Mutating a nanobody against a plasmid stabilization protein

Our target is a plasmid stabilization system family protein from the Rhizobium/Agrobacterium group.

Target sequence: MTRPLIIHPDAAGELNDLYDYIAERSGSDRAWSYVSAVKSFLADLCAYPERGSLRSGAVDGLRIIGFRRRLSIAFVAREGDVLVLGFFYAGRNIDAALLDQRANPTEGP

Starting nanobody, numbered sequentially along the chain: QVQLQESGGGLVQPGGSLRLSCAASGSIASILSIGWYRQPPGKQREWVATIMFQVITRYADSVKGRFAISRDNAKNTVYLQMNDLKPEDTAVYYCNAEYGNTESWGQGTQVTVSS

The two are predicted to dock like this:
Amino acid sequence: MTRPLIIHPDAAGELNDLYDYIAERSGSDRAWSYVSAVKSFLADLCAYPERGSLRSGAVDGLRIIGFRRRLSIAFVAREGDVLVLGFFYAGRNIDAALLDQRANPTEGP
Amino acid sequence: QVQLQESGGGLVQPGGSLRLSCAASGSIASILSIGWYRQPPGKQREWVATIMFQVITRYADSVKGRFAISRDNAKNTVYLQMNDLKPEDTAVYYCNAEYGNTESWGQGTQVTVSS
């Protein structure tokens, strides 16, 4: 049974930034192909969500998995879903504080 | 299983506008890609526009600058705003959703652009 995939809005924004980056360097066809491949990879991830490397820290159950060696995908596999928290391209440092905020948003007063 | 229902088609004069809606029976938050396709009379179905990951959009050259695709997750609906319509836009319009390794198609809505 495959858990649904949920993508945090800010993570979707990061993937859009990556699309724009690739389109500027290599054209929109290549950018679309790359992002489409990420889509297919994420669909497969939901079948086997315990892949990747666990990271210790504030985000309980945080996992990092690589896509084609240039993209790191940060996610958590929860009982009811798989939540994608961020995309980090080309060796960008993974920002644990950012991921914690996305996983556990602070409620206002 | 997600079920899709298109609406908003009709008869319109050249230069007019229509907004098509694609309502989903389940949450669209987990749907990675939603697209619009059309089948002109006597021709093969052709791609029109896609929205991926809620924000990444792409359009066929024939509709760029005239059509806009958007999502409203709260209403579980995807829209295709069609402006400056031309007779060659006459077709049955279908929406398609990809989620996991599965896809769903709507039944279609007729758009006719004629004087």
């Amino acid at each position: 049974m495959t858990r649904p995939l949920i993508i945090h809005p800010d993570a979707a924004g990061e993937l859009n930034d990556l699309y724009d980056y690739i389109a500027e360097r290599s054209g929109s066809d290549r950018a679309w192909s790359y992002v489409s491949a990420v889509k297919s990879f994420l669909a497969d991830l939901c079948a086997y969500p315990e892949r990747g490397s666990l990271r210790s820290g504030a985000v309980d159950g945080l996992r990092i998995i690589g896509f084609r060696r240039r993209l790191s995908i940060a996610f958590v596999a929860r009982e009811g879903d798989v939540l994608v928290l961020g995309f980090f391209y080309a060796g960008r440092n993974i920002d644990a504080a950012l991921l914690d905020q996305r996983a556990n948003p602070t409620e206002g007063p | 299983q997600v079920q899709l229902q298109e609406s908003g088609g009709g008869l319109v004069q050249p230069g007019g506008s229509l907004r098509l809606s694609c309502a989903a029976s389940g949450s669209i938050a987990s749907i990675l890609s939603i697209g619009w396709y059309r089948q002109p009379p006597g021709k093969q179905r052709e791609w029109v526009a896609t929205i991926m990951f809620q924000v990444i959009t792409r359009y066929a050259d024939s509709v760029k600058g005239r059509f806009a695709i958007s999502r409203d997750n709260a209403k579980n609906t995807v829209y295709l705003q069609m402006n400056d319509l031309k007779p060659e836009d006459t077709a049955v319009y279908y929406c398609n959703a990809e989620y996991g390794n599965t896809e769903s198609w709507g039944q279609g809505t007729q758009v006719t652009v004629s004087s």

Every structure and binding outcome here comes from a prediction model, and none has been measured in an assay.

We begin with M52->F/V55->T, in the binder's CDR2 loop, and the pair is predicted to be damaging. F52 covers the same target residues as the methionine, W32, V35, S36 and K39, and T55 hydrogen bonds to target N16, where valine simply rested. But next door, binder F53 loses touch with target V38, K39 and L42. Perhaps the rigid new ring crowds its neighbor. The starting design remains the parent sequence, the best so far, on which each candidate is built.

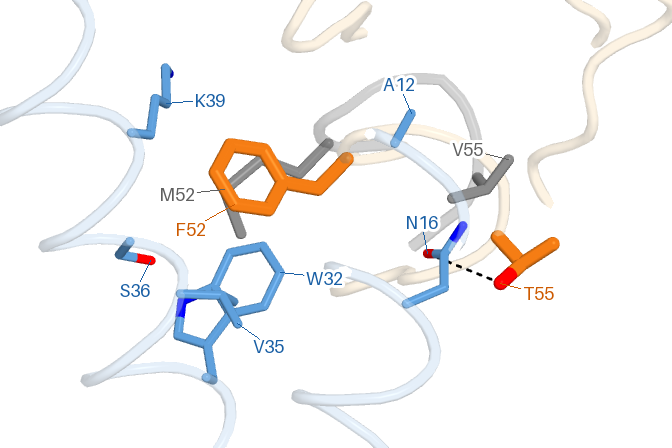
M52->F/V55->T near target N16, W32, V35 and K39, with old side chains gray, new ones orange and target residues blue. Here and below, any dashes link polar atoms that lie close in one sampled model; some don't hold up in repeat predictions, and the text doesn't count them.

With M52->Q/F53->E, we get a large predicted loss. The model cannot place this binder reliably, so we have only the old contacts to reason from. In the parent sequence, F53 lies among target I7, L15, V35, V38, K39 and L42. Burying a carboxylate in that mostly greasy patch is probably costly, though the polar glutamine may share the blame.

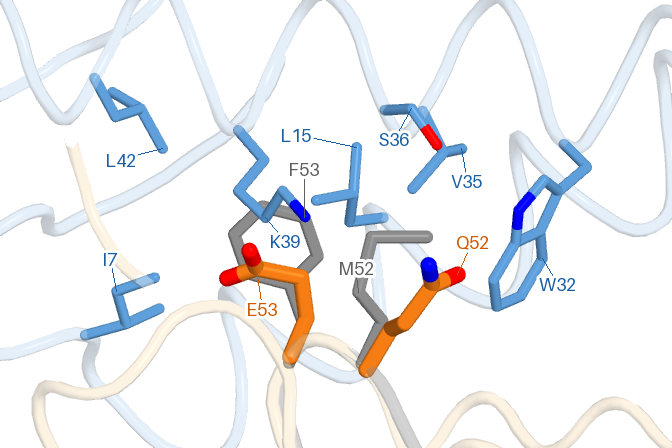
M52->Q/F53->E laid onto the parent's pose, beside target I7, L15, W32, K39 and L42.

Over in CDR1, A29->S/S30->G is predicted to be tolerated, with no real change. Before and after, these small residues only graze the target around L5 and I6, so there seems little to lose. Binder Y99 picks up a contact with target P4 without evident benefit, and we keep the parent sequence.

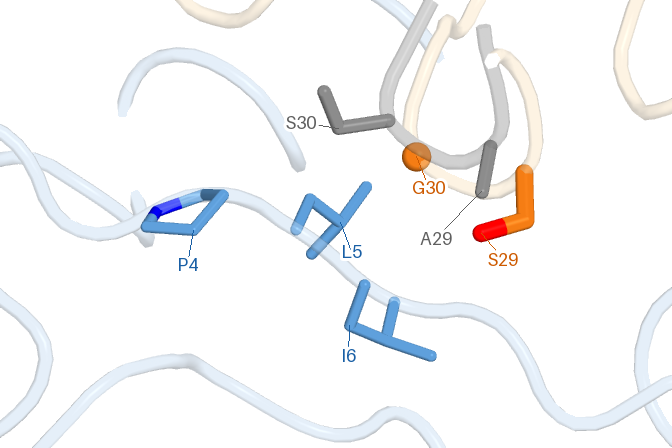
A29->S/S30->G alongside target P4, L5 and I6.

The candidate I56->W/E98->Q is expected to reduce affinity sharply, and it yields no trustworthy complex. Binder I56 normally nestles among target L15, N16, Y19, W32 and V35, where tryptophan may be too bulky. Meanwhile E98, in CDR3, gives up the charge behind its salt bridge to target K39. Either mutation could be responsible.

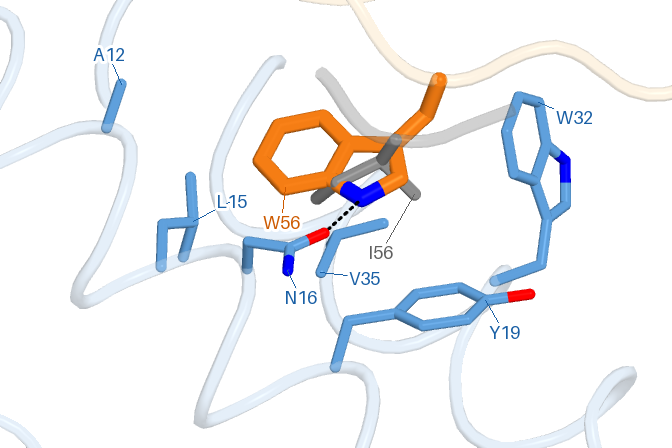
I56->W among target L15, N16, Y19, W32 and V35.

Now take M52->D/F53->W, which the calculation strongly disfavors. The binder's placement is again uncertain. Aspartate brings a charge to where methionine lay against target W32 and V35, and tryptophan asks for more room than phenylalanine beside target I7, L15 and L42. Both are plausible mismatches, one of polarity and one of shape.

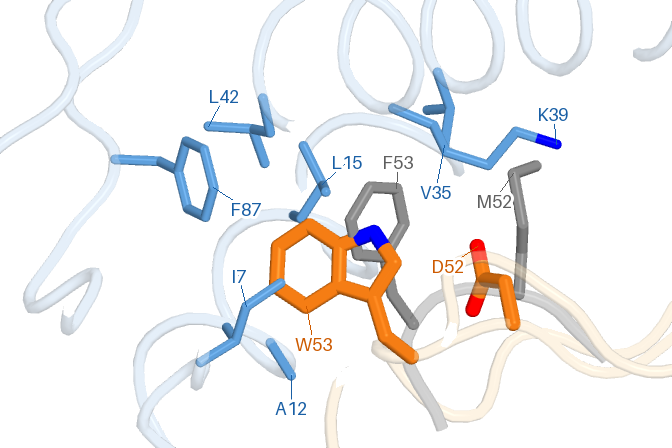
M52->D/F53->W superimposed on the parent's pose, near target I7, L15, V35, K39 and L42.

S30->T/R58->P is predicted to be severely damaging, with no dependable binding geometry. Binder S30 hardly meets the target, so suspicion falls on position 58. Arginine there forms a salt bridge with target D29 and leans on target W32. Proline offers neither the charge nor the reach, and it may distort the binder's backbone as well.

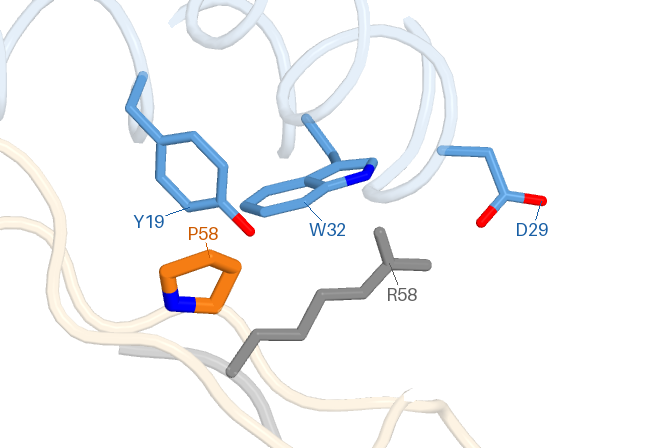
R58->P facing target Y19, D29 and W32.

For R58->Y/G100->S, the result is a predicted loss. Tyrosine trades the salt bridge to target D29 for packing against N16, Y19, W32 and V35, while binder S100 finds no lasting partner. The whole nanobody shifts: its W47 reaches target W32 and its S33 hydrogen bonds to target K39, but its F53 leaves target L15 and its L32 leaves target L5. The new contacts apparently do not repay the old ones.

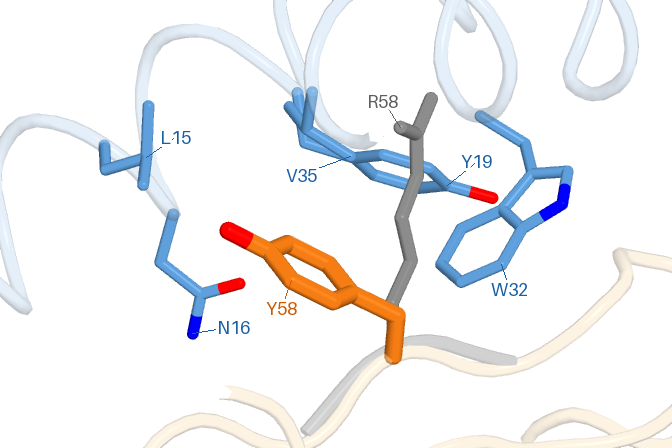
R58->Y by target N16, Y19, W32 and V35, with the old binder laid onto the new pose.

Next, I56->L/E98->Q is disfavored by the calculation. Leucine still meets target N16, Y19 and V35, but misses L15 and W32, which isoleucine reached. Notice that these two side chains differ only in where they branch. Binder Q98 keeps hold of target K39, though by a hydrogen bond in place of the salt bridge. Looser packing and the missing charge may both contribute.

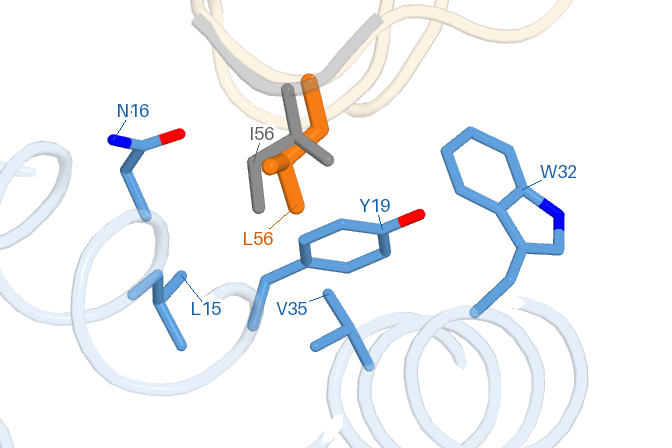
I56->L surrounded by target L15, N16, Y19, W32 and V35.

Back in CDR1, L32->I/S33->N is expected to reduce affinity. I32 keeps leucine's contacts with target L5 and K39 and adds I7, and N33 sits against target K39 just as serine did. The contacts do not explain this result, and our parent sequence is still the starting design.

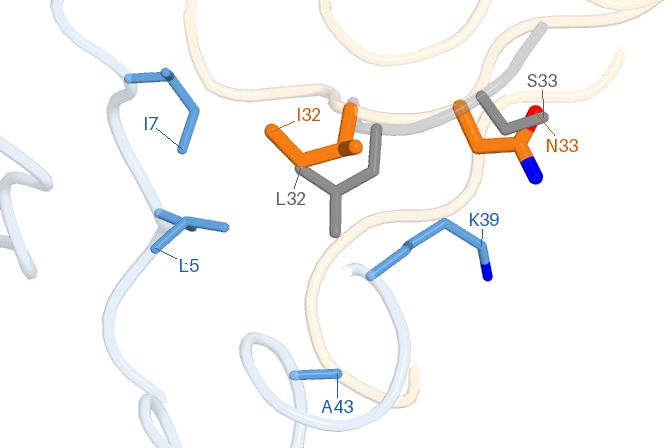
L32->I/S33->N next to target L5, I7, K39 and A43.

A29->I/G100->Q brings a predicted gain. Alanine only brushed target L5, whereas isoleucine settles against target I6. In CDR3, glycine scarcely reached target A43, whereas glutamine hydrogen bonds to the backbone of target R3. Longer side chains seem to let both loops engage the target's N-terminal segment, although we cannot divide the credit. Both mutations enter the parent sequence.

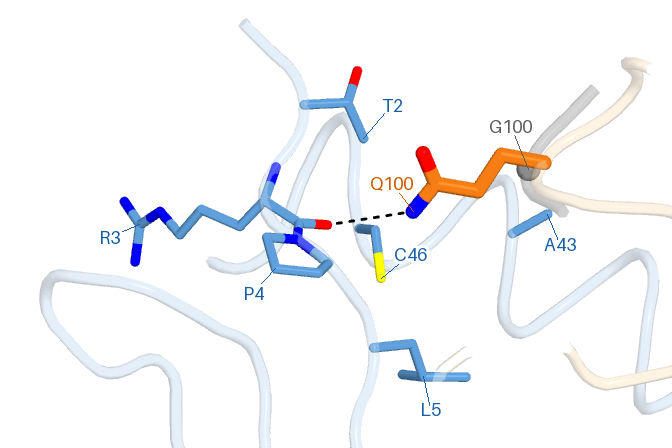
G100->Q with target T2, R3, P4, L5, A43 and C46.

On that background, L32->T/Q54->N is predicted to be tolerated, but no better. The smaller threonine lets go of target L5 and I7 while keeping K39, and N54 loses what was only a glancing touch on target I7. Binder S30 gains a hydrogen bond to the backbone of target L5, which may compensate. Neither mutation is carried forward.

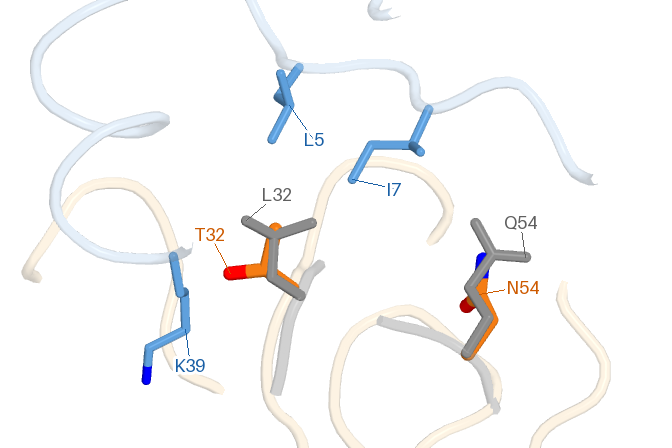
L32->T/Q54->N close to target L5, I7 and K39.

The calculation is essentially indifferent to I34->M/Q100->L. Binder position 34 makes no consistent contact in either form. L100 exchanges the hydrogen bond to target R3 for packing on T2 and A43, and binder S30 again bonds to the backbone of target L5. This suggests that nonpolar contact can stand in for a polar one at position 100. The parent sequence stays as it is.

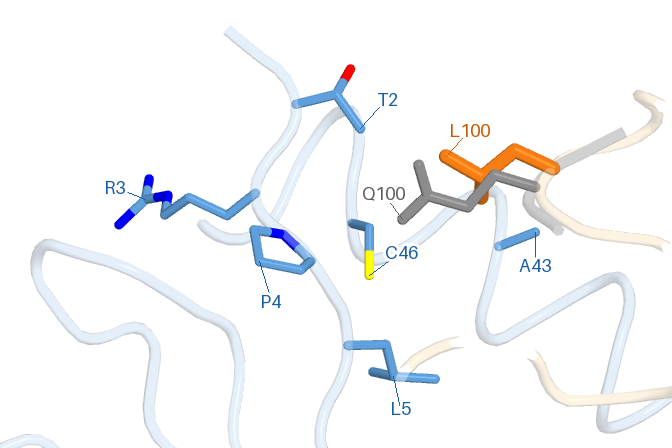
Q100->L in the vicinity of target T2, R3 and A43.

Returning to CDR2, T57->K/R58->L is predicted to be advantageous. Leucine gives up the salt bridge to target D29 and lies against the rings of target Y19 and W32, while position 57 stays at the margin. The binder also repositions, bringing in its framework: W47 meets those same rings, and Y37 hydrogen bonds to target W32. In exchange, binder L32 leaves target L5 and I7, and binder M52 leaves target W32. A likely reading is that a compact hydrophobic side chain suits this aromatic surface and lets the framework approach, though K57 may play a part. We adopt both mutations.

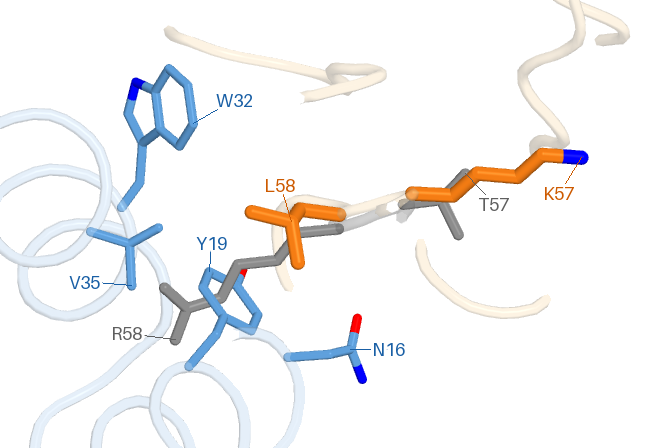
T57->K/R58->L near target N16, Y19, W32 and V35, with the old binder overlaid on the new pose.

From this new parent sequence, T50->V/I56->L produces a large predicted loss. L56 touches target A12, L15 and N16, just as isoleucine now does. The clearer difference is at target W32, which V50 hardly reaches where threonine packed against it, and which loses its hydrogen bond from binder Y37. That disruption may matter, but leucine at 56 has now appeared in two disfavored candidates, so we cannot clear it.

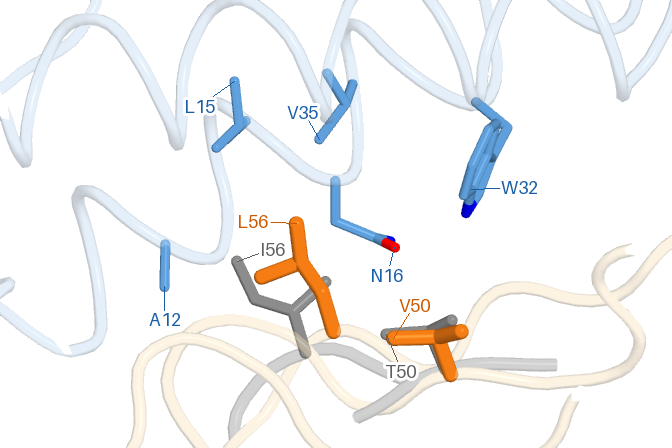
T50->V/I56->L beside target A12, L15, N16, W32 and V35.

Consider F53->E/L58->W, which is expected to reduce affinity. Tryptophan spreads beyond leucine's footprint, covering target L15, Y19, W32 and V35 and hydrogen bonding to N16, although binder Y37 loses its bond to target W32. Glutamate merely skims target I7 and A12, where phenylalanine engaged L5, I7, L15, K39 and L42. Vacating that hydrophobic patch probably outweighs whatever the tryptophan adds.

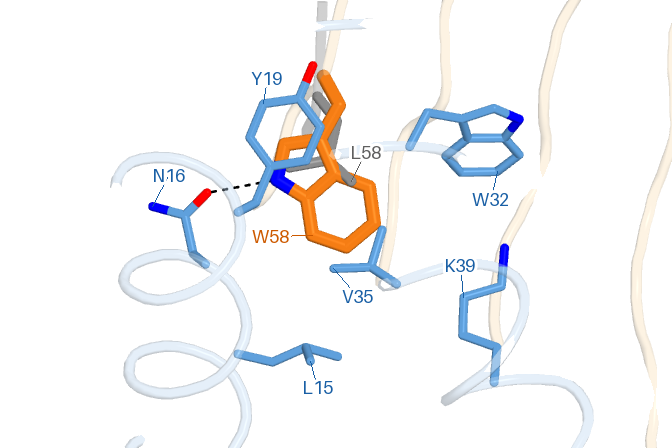
L58->W against target L15, N16, Y19, W32 and V35.

M52->L/Q100->Y is expected to enhance affinity. Where glutamine bonded to the backbone of target R3, tyrosine lies across target T2, P4, L5, A43 and C46 and hydrogen bonds to the backbone of L5. It thus combines the packing and polar contact that leucine and glutamine offered separately at position 100. L52 keeps target K39 but drops L15 and V35, and elsewhere binder L32 gains target A43 and binder W47 gains target S28. The contacts point toward tyrosine, but no candidate isolates it. Both mutations join the parent sequence.

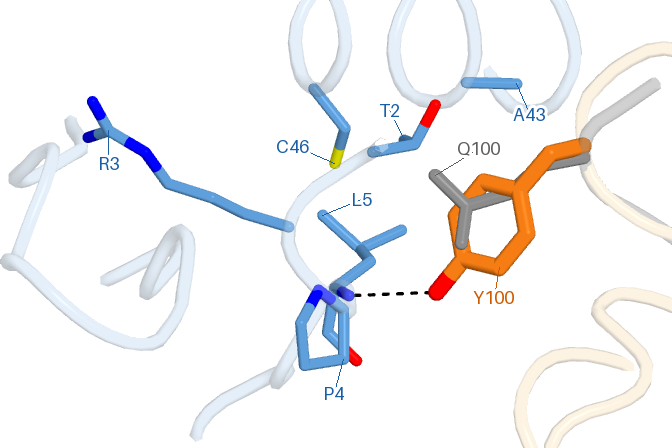
Q100->Y amid target T2, R3, P4, L5, A43 and C46.

F53->M/E98->Q is heavily disfavored by the calculation, which finds no convincing way to seat the binder. Methionine is hydrophobic, but lacks the flat, rigid ring that lay against target L5, I7, L15, K39 and L42. Glutamine again removes the charge that paired with target K39. Weakening neighboring anchors together may be more than the interface can absorb.

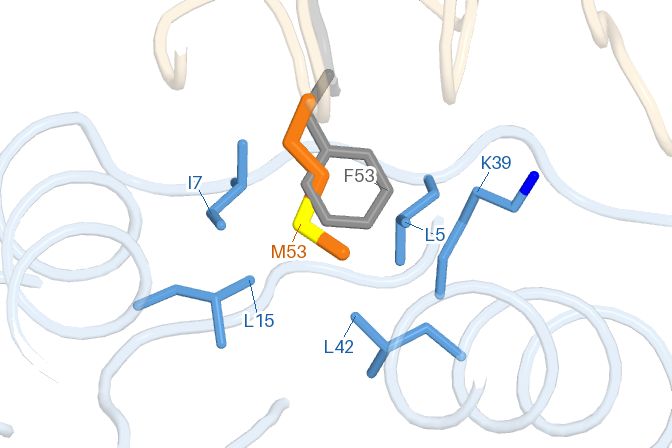
F53->M near target L5, I7, L15, K39 and L42.

The best design overall therefore carries A29->I/M52->L/T57->K/R58->L/G100->Y. It shows a large predicted gain over the start, and its interface is modelled with confidence.

Final sequence: QVQLQESGGGLVQPGGSLRLSCAASGSIISILSIGWYRQPPGKQREWVATILFQVIKLYADSVKGRFAISRDNAKNTVYLQMNDLKPEDTAVYYCNAEYYNTESWGQGTQVTVSS

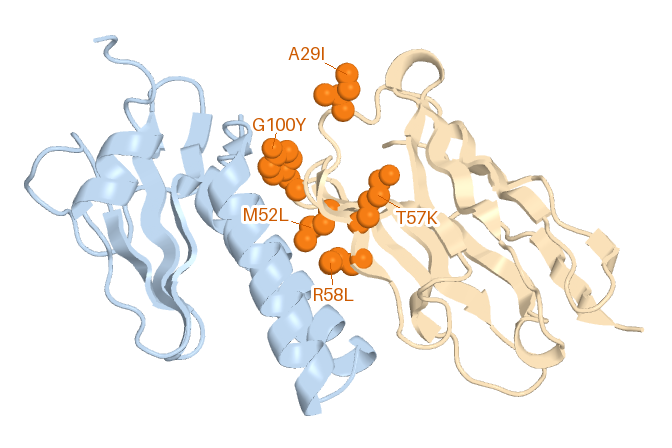
The whole final complex, with the target pale blue, the binder pale orange and side chains that differ from the start as orange spheres.

So what does this target want from a binder? The predictions favor phenylalanine at binder position 53, on the hydrophobic patch around target L5, I7, L15 and L42, and glutamate at 98 to pair with target K39, against which binder L32, S33 and L52 also rest. At the target's Y19 and W32, they favor a compact hydrophobic residue such as leucine at binder 58, supported by the binder's Y37, W47 and T50, with isoleucine kept at 56 beside target L15 and N16. Toward the target's N-terminus, they favor a side chain at binder 100 that can both pack and hydrogen bond to backbone, as tyrosine does.

The predictions argue against charged or polar residues at binder 52 and 53, extra bulk at 52, 53 or 56, leucine at 56, proline at 58, and removing the charge at 98. Since the mutations all came in pairs, each of these preferences is an inference about one partner in a computed result.